# Side-chain changes in a nanobody designed against a Pseudomonas DUF7673 protein

The target, a DUF7673 family protein from Pseudomonas (possibly just one domain): MKYSLCHALAEVFDYQQRRPAAVAAGKAALERLYPVALGHSGQSEVIGNFLLGLYDGDRHRFNLTQLRRLDLALFDDCMLVLAMDYLPEVEIHERIPGNDSIWRQLHEQWDNKAVTS

The starting nanobody: QVQLQESGGGLEQAGDSLRLSCAASGLTSDLKVSGWFRQAPGKEREFVAYIKLDTGYAYYTNSVKGRFTISRDNAKNTVYLQMNSLKPEDTAVYYCARSTSSSGRLFDSDYDYWGQGTQVTVSS

The two are predicted to dock like this:
Amino acid sequence: MKYSLCHALAEVFDYQQRRPAAVAAGKAALERLYPVALGHSGQSEVIGNFLLGLYDGDRHRFNLTQLRRLDLALFDDCMLVLAMDYLPEVEIHERIPGNDSIWRQLHEQWDNKAVTS
Amino acid sequence: QVQLQESGGGLEQAGDSLRLSCAASGLTSDLKVSGWFRQAPGKEREFVAYIKLDTGYAYYTNSVKGRFTISRDNAKNTVYLQMNSLKPEDTAVYYCARSTSSSGRLFDSDYDYWGQGTQVTVSS
């Protein structure tokens, strides 16, 4: 059997060693993303809905094809956030200092409630 | 259907302690998260703390960290908020809430069931 327990343990060990850097990069990316999400552009809308989807994927469904609307740097930052959130040692809303007021603003601005008149 | 009943509110002096209770009754098996919110006079209701009922993981708003402790007793379907080192700015009506979702925890809209509230008043 060529794929062995030694190979499986090496893969886990390699990931565990890379994990702290992935978390640091994801936190830095999140720090860049949330101010953009609080803006009023089309890219702000995409990032706002992306972050709310990570906050509550059951109640805030995110359309993945909206990522195509992002500048490359913002897209790359979203990928770093996803890599961090793969193993969520804490929830996404706990990773930003001053946390609940920022997420309240995101929720108020981008919660997709249908309003009809 | 689930019903929530808060108890333990009252008048306290700054620096004192108070424990709030929130008992759940009815169809409670689907509940995943319990939270506490508060509303001071003339202000919007604000998040205080939540606890994941399965793991006991607790999360707190910054203004209460280190002073308040949320805990649960699943056998009694009851959640507690221990409030130590009370301050006048803690004066509010405190509401307990429960959610059937393990996601979302910070907002009123994340919670499916609400209690009627219990008054906490802290004088200097």

The target site combined helical residues, including Tyr55, His93, Glu94, Trp103 and His107, with loops carrying Asp56, Arg59, Glu91 and Asp100. The nanobody approached mainly through CDR2 and CDR3. Numbering is sequential along each chain, not an antibody scheme.

All structures and binding changes here were computed, not measured. Each mutant was built on and compared with the baseline, the best design up to then.

## G104N/R105K

The G104N/R105K mutant lost predicted strength against the baseline. In CDR3, Gly104 had grazed the target's Tyr55 and Asp56, while Arg105 made a backbone hydrogen bond to Tyr55 and a salt bridge with Glu91. The mutant could not be placed reliably. Lysine kept the charge, so asparagine's added bulk was one suspect.

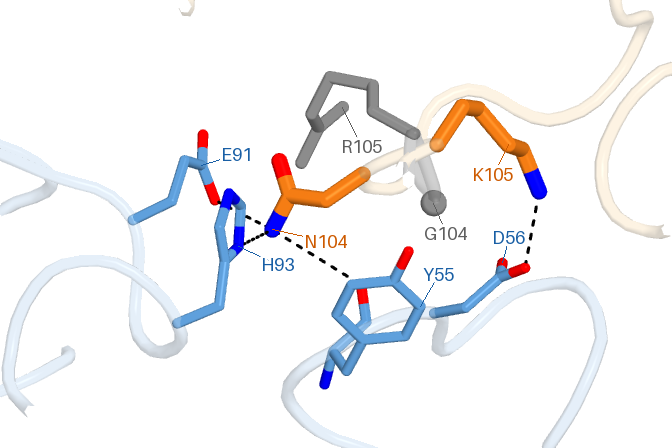
G104N/R105K is shown near the target's Tyr55 and Glu91, with old side chains gray, new ones orange and target residues blue. Here and below, any dashes link polar atoms that lie close in one sampled model; some don't hold up in repeat predictions, and the text doesn't count them.

## Y57R/S103G

Scoring Y57R/S103G suggested better binding, and it became the baseline. In CDR2, Tyr57 had hydrogen-bonded to the target's Glu94; arginine formed a salt bridge there and lay against Val90, plausibly suiting this acidic patch. CDR3's Gly103 gave up serine's contact with the target's Asp56. The binder's Arg105 switched its salt bridge from Glu91 to Asp56, also nearing the target's positive Arg59.

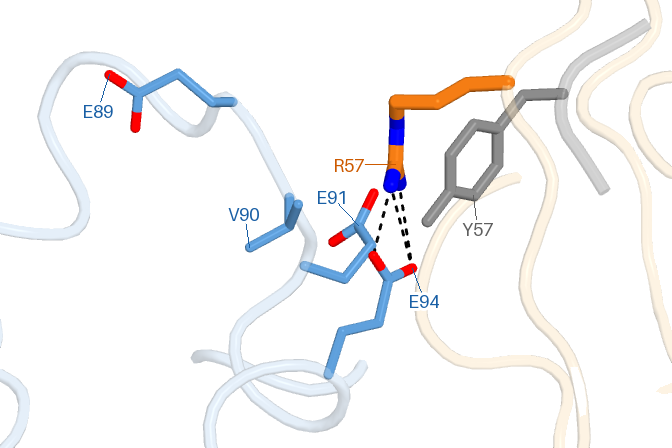
Y57R is shown with the target's Val90 and Glu94.

## F107A/D110Y

In silico, F107A/D110Y lowered affinity sharply. CDR3's Phe107 had nestled among the target's Tyr55, Trp103, Arg104 and His107, and Asp110 had hydrogen-bonded to Tyr55. No dependable binding geometry emerged. Alanine probably left a hollow, and tyrosine may have crowded aspartate's spot.

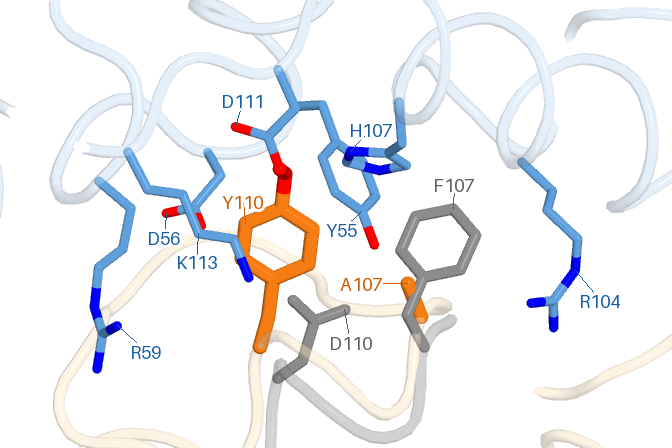
F107A/D110Y is shown near the target's Tyr55, Arg104 and His107.

## D108P/S109K

Predicted binding after D108P/S109K was stronger, and both CDR3 changes were kept. Ser109's backbone hydrogen bond to the target's Arg59 gave way to a lysine salt bridge with Asp111. Position 108 made no lasting contact either way, though proline may have stiffened the loop. The binder's Thr61 lost its bond to Asp100, and Arg105 moved away from Asp56 and Arg59.

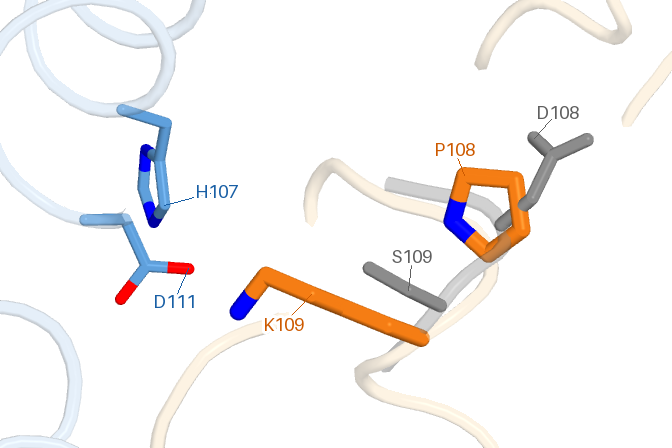
D108P/S109K is shown with the target's His107 and Asp111.

## R57Y/K109E

The R57Y/K109E mutant's modelled interaction was weaker than the baseline's. Tyr57 still hydrogen-bonded to the target's Glu94, but Glu109 only brushed Arg59. The salt bridges to Glu94 and Asp111 were gone, suggesting that positive charge helped at one or both positions.

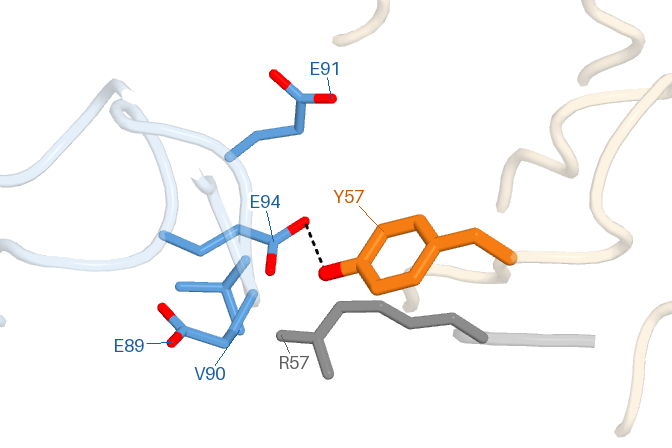
R57Y is shown beside the target's Val90 and Glu94.

## Y50K/Y59F

Scoring Y50K/Y59F pointed to poorer binding. In CDR2, Tyr50 had hydrogen-bonded to the target's His93 and Glu94, whereas lysine engaged only His93. Phe59 extended tyrosine's packing from Glu94 to the target's His93 and Asn99, and the binder's Arg105 paired with Asp56 again. These mixed effects did not clearly explain the decline.

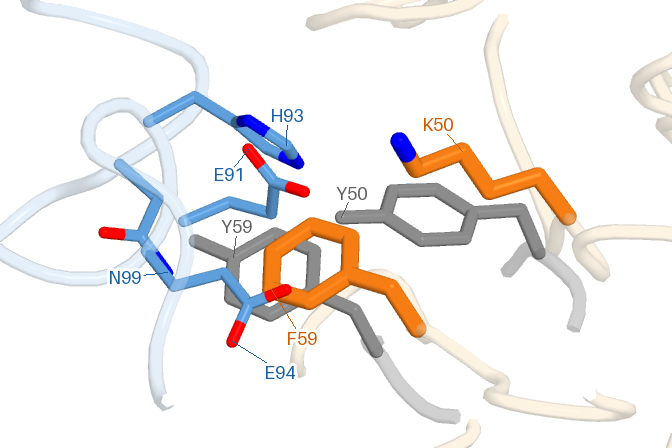
Y50K/Y59F is shown with the target's His93, Glu94 and Asn99.

## S99N/R105I

S99N/R105I was expected to lower affinity greatly. CDR3's Ser99 had lightly touched the target's Arg59, and asparagine found no consistent partner. Ile105 retained the backbone bond to Tyr55 and added packing against His93. The contacts did not account for so large a loss.

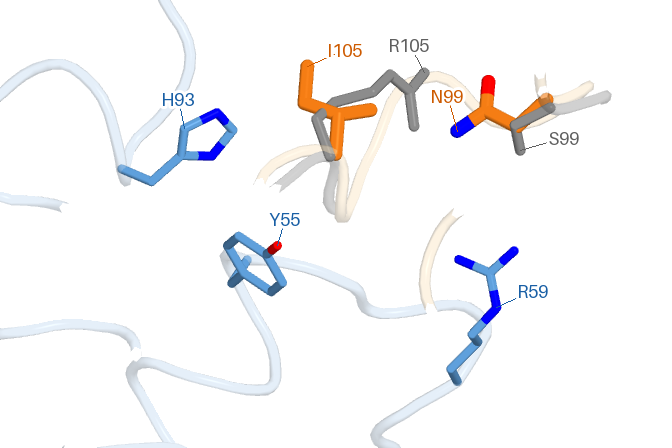
S99N/R105I is shown near the target's Tyr55, Arg59 and His93.

## R57K/G104V

Computed binding after R57K/G104V was much weaker, and the complex was poorly defined. Arg57 had held the target's Val90 and Glu94, and lysine at least preserved its charge. Gly104 had bonded backbone to backbone with the target's Tyr55, a close approach that branched valine may have blocked.

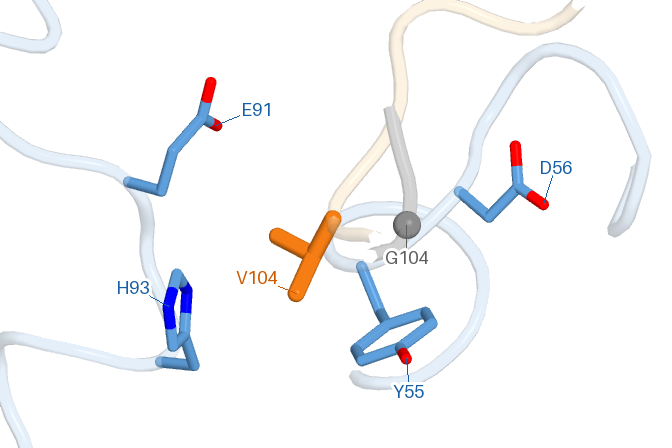
G104V is shown by the target's Tyr55 and Asp56.

## R105M/L106V

The R105M/L106V mutant gave up predicted strength. Both positions kept their backbone bonds to the target's Tyr55, and methionine also rested on Glu91. However, CDR3's Leu106 had reached the target's Tyr55, His93, Asp100 and Trp103, while valine packed only against Tyr55. It was probably too short for this pocket.

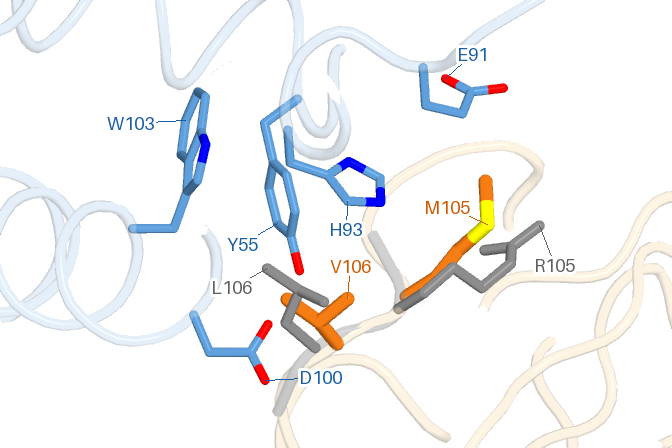
R105M/L106V is shown among the target's Tyr55, Glu91, His93 and Trp103.

## G103D/G104A

Scoring G103D/G104A suggested far poorer binding, with no trustworthy placement. Gly103 had skimmed the target's Tyr55, Asp56 and Arg59, and Gly104 had bonded to Tyr55's backbone. Aspartate could have repelled Asp56, and losing both glycines may have restricted the turn.

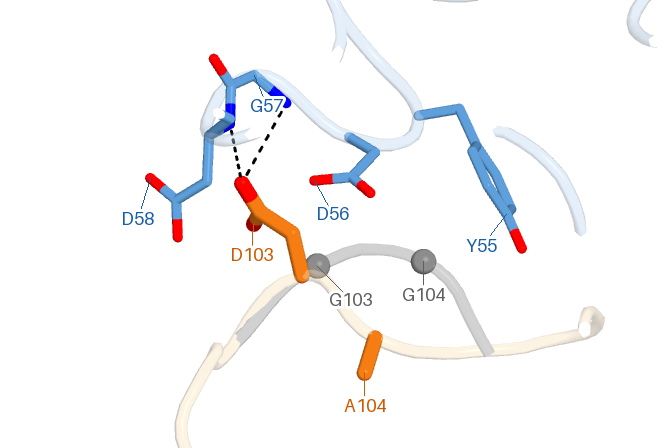
G103D/G104A is shown near the target's Tyr55 and Asp56.

## S101D/L106F

In silico, S101D/L106F reduced affinity. CDR3's Ser101 had sat loosely by the target's 56–59 loop, and aspartate put a like charge beside Asp56. Phe106 gained contact with the target's Asn99 but no longer packed against Tyr55, and the binder's Tyr50 lost its bond to His93. Repulsion or a poorer pocket fit could have been responsible.

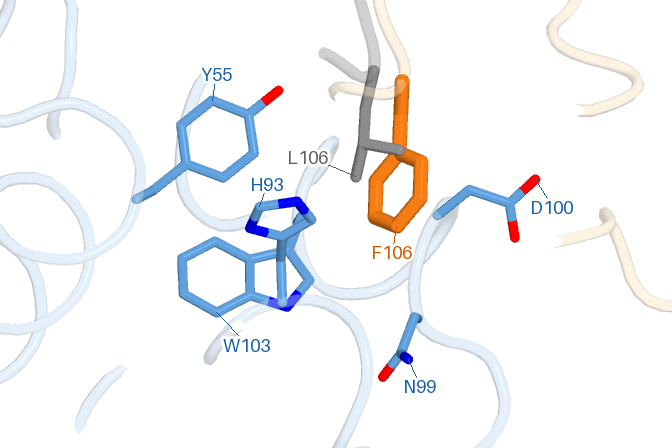
L106F is shown with the target's Tyr55, His93, Asn99 and Trp103.

## Y50P/R105G

Predicted binding after Y50P/R105G was much stronger, making it the new baseline. Proline abandoned Tyr50's hydrogen bonds to the target's His93 and Glu94, while Gly105 preserved the backbone bond to Tyr55. New packing appeared elsewhere: the binder's framework Phe47 and CDR3 Phe107 met the target's Asp100, and Ser101 met Arg59. Removing two bulky side chains may have let the nanobody settle closer, though neither change was tested alone.

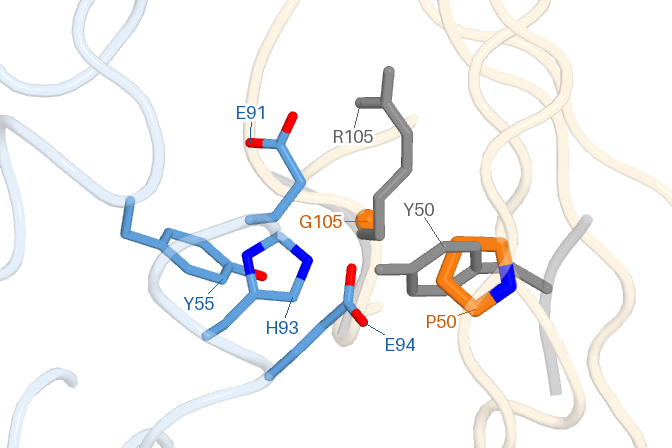
Y50P/R105G is shown near the target's Tyr55, His93 and Glu94.

## G104A/F107P

The G104A/F107P mutant lost a great deal of predicted strength, and its position on the target was uncertain. Alanine added a methyl where Gly104 met the backbone of the target's Tyr55. Proline removed the ring that had touched the target's Tyr55, Asp100, Trp103, Arg104 and His107. Either could have unseated CDR3.

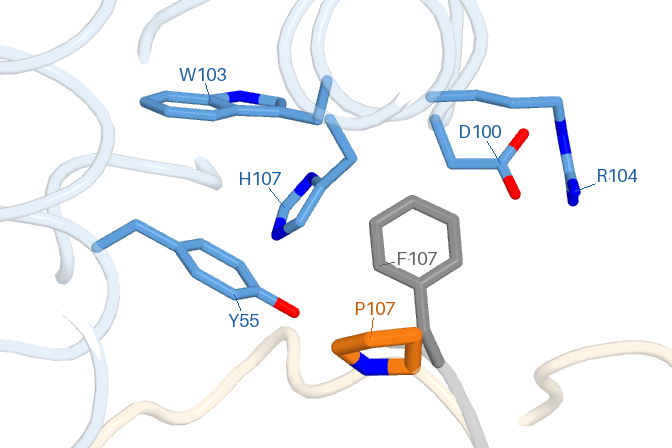
F107P is laid onto the baseline's pose near the target's Tyr55, Trp103 and His107.

## S101I/D110W

Scoring S101I/D110W indicated much poorer binding, without a convincing arrangement of the chains. Ser101 had hydrogen-bonded to the target's Asp56 and leaned on Arg59, while Asp110 had bonded to Tyr55. Large hydrophobic side chains likely suited these polar contacts badly.

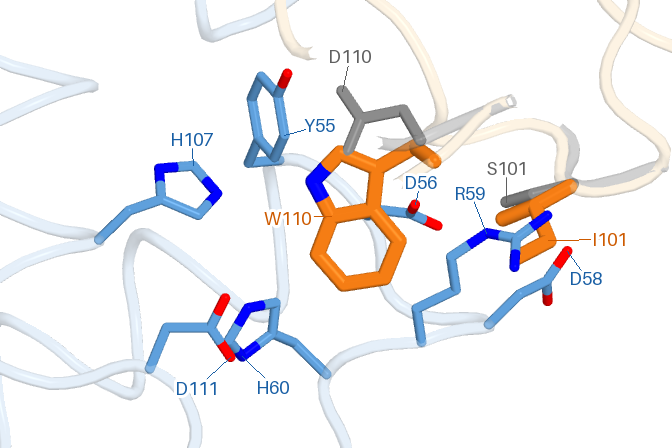
S101I/D110W is laid onto the baseline's pose by the target's Tyr55, Asp56 and Arg59.

## S99Y/K109S

S99Y/K109S was expected to cut affinity substantially. Tyr99 replaced serine's hydrogen bond to the target's Arg59 with packing. Ser109 lost lysine's salt bridge to Asp111 and most of its contact with His107, and the binder's Phe107 left Asp100. The lost polar pairings offered a plausible reason.

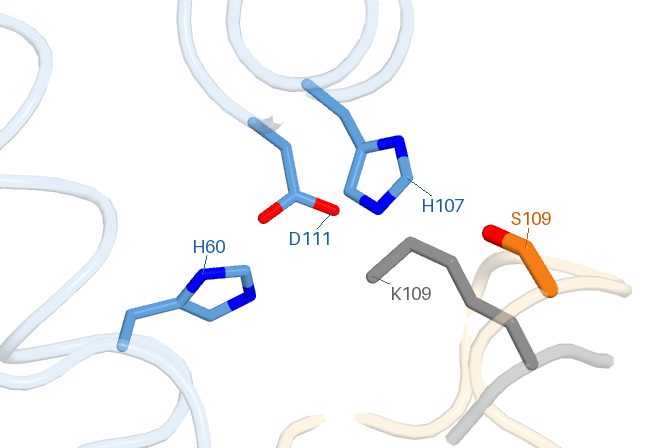
K109S is shown with the target's His107 and Asp111.

## G104A/D110N

Modelled binding after G104A/D110N was far weaker, and no clear docking emerged. Besides bonding to the target's Tyr55, Asp110 had sat near the like-charged Asp56, so neutral asparagine might have relieved repulsion. Any such benefit could have been masked by losing Gly104 and disturbing its backbone bond to Tyr55.

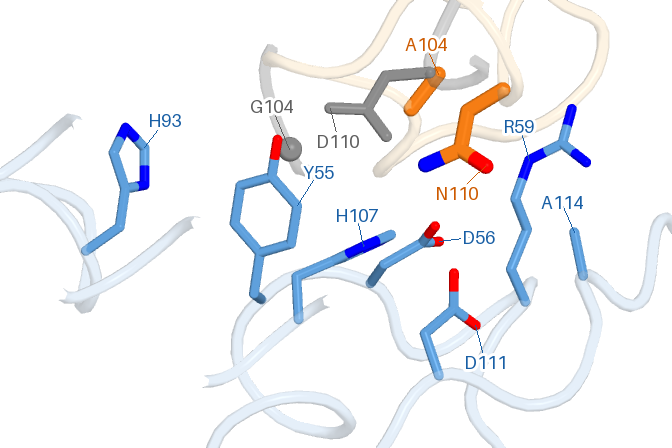
G104A/D110N is shown near the target's Tyr55, Asp56 and Arg59.

## S102T/D110S

The S102T/D110S mutant fell far below the baseline in predicted strength and could not be positioned with confidence. CDR3's Ser102 had made a backbone hydrogen bond to the target's Asp58. Threonine's branching may have disturbed that, or serine at 110 may have been too short to reach the target's Tyr55.

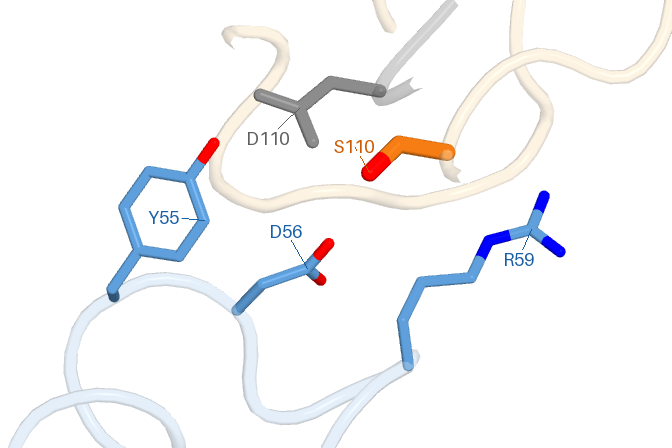
D110S is shown beside the target's Tyr55, Asp56 and Arg59.

## The resulting design

The best design carried Y50P/Y57R/S103G/R105G/D108P/S109K. It was predicted to bind far better than the start, with a confidently modelled interface.

Its sequence: QVQLQESGGGLEQAGDSLRLSCAASGLTSDLKVSGWFRQAPGKEREFVAPIKLDTGRAYYTNSVKGRFTISRDNAKNTVYLQMNSLKPEDTAVYYCARSTSSGGGLFPKDYDYWGQGTQVTVSS

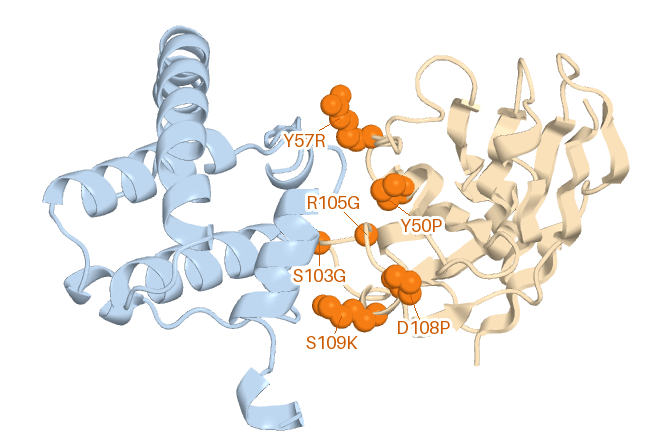
The whole final complex is shown with the target pale blue, the binder pale orange and changed side chains as orange spheres.

## What the target wants from a binder

Since changes came in pairs, individual preferences are inferences. The predictions favored a CDR3 whose backbone at 104–106 hydrogen-bonded to the target's Tyr55, with glycines at 103–105. Leu106 and Phe107 supplied hydrophobic packing around the target's Tyr55, His93, Trp103 and His107.

Around that core, they favored complementary charges: the binder's Lys52, Arg57, Lys109 and Asp112 paired with the target's Glu91, Glu94, Asp111 and Arg59, respectively. Small serines at 99, 101 and 102 suited the target's 56–59 loop, and Asp110 bonded to Tyr55. Proline at 50 accompanied the largest gain, and the framework's Phe47, Thr61 and Asn62 ended up against the target's Asn99.

The predictions argued against replacing Gly104, Phe107 or Asp110, as every such mutant lost its well-defined placement. They also disfavored resizing Leu106, enlarging those serines, and removing the positive charges at 57 and 109.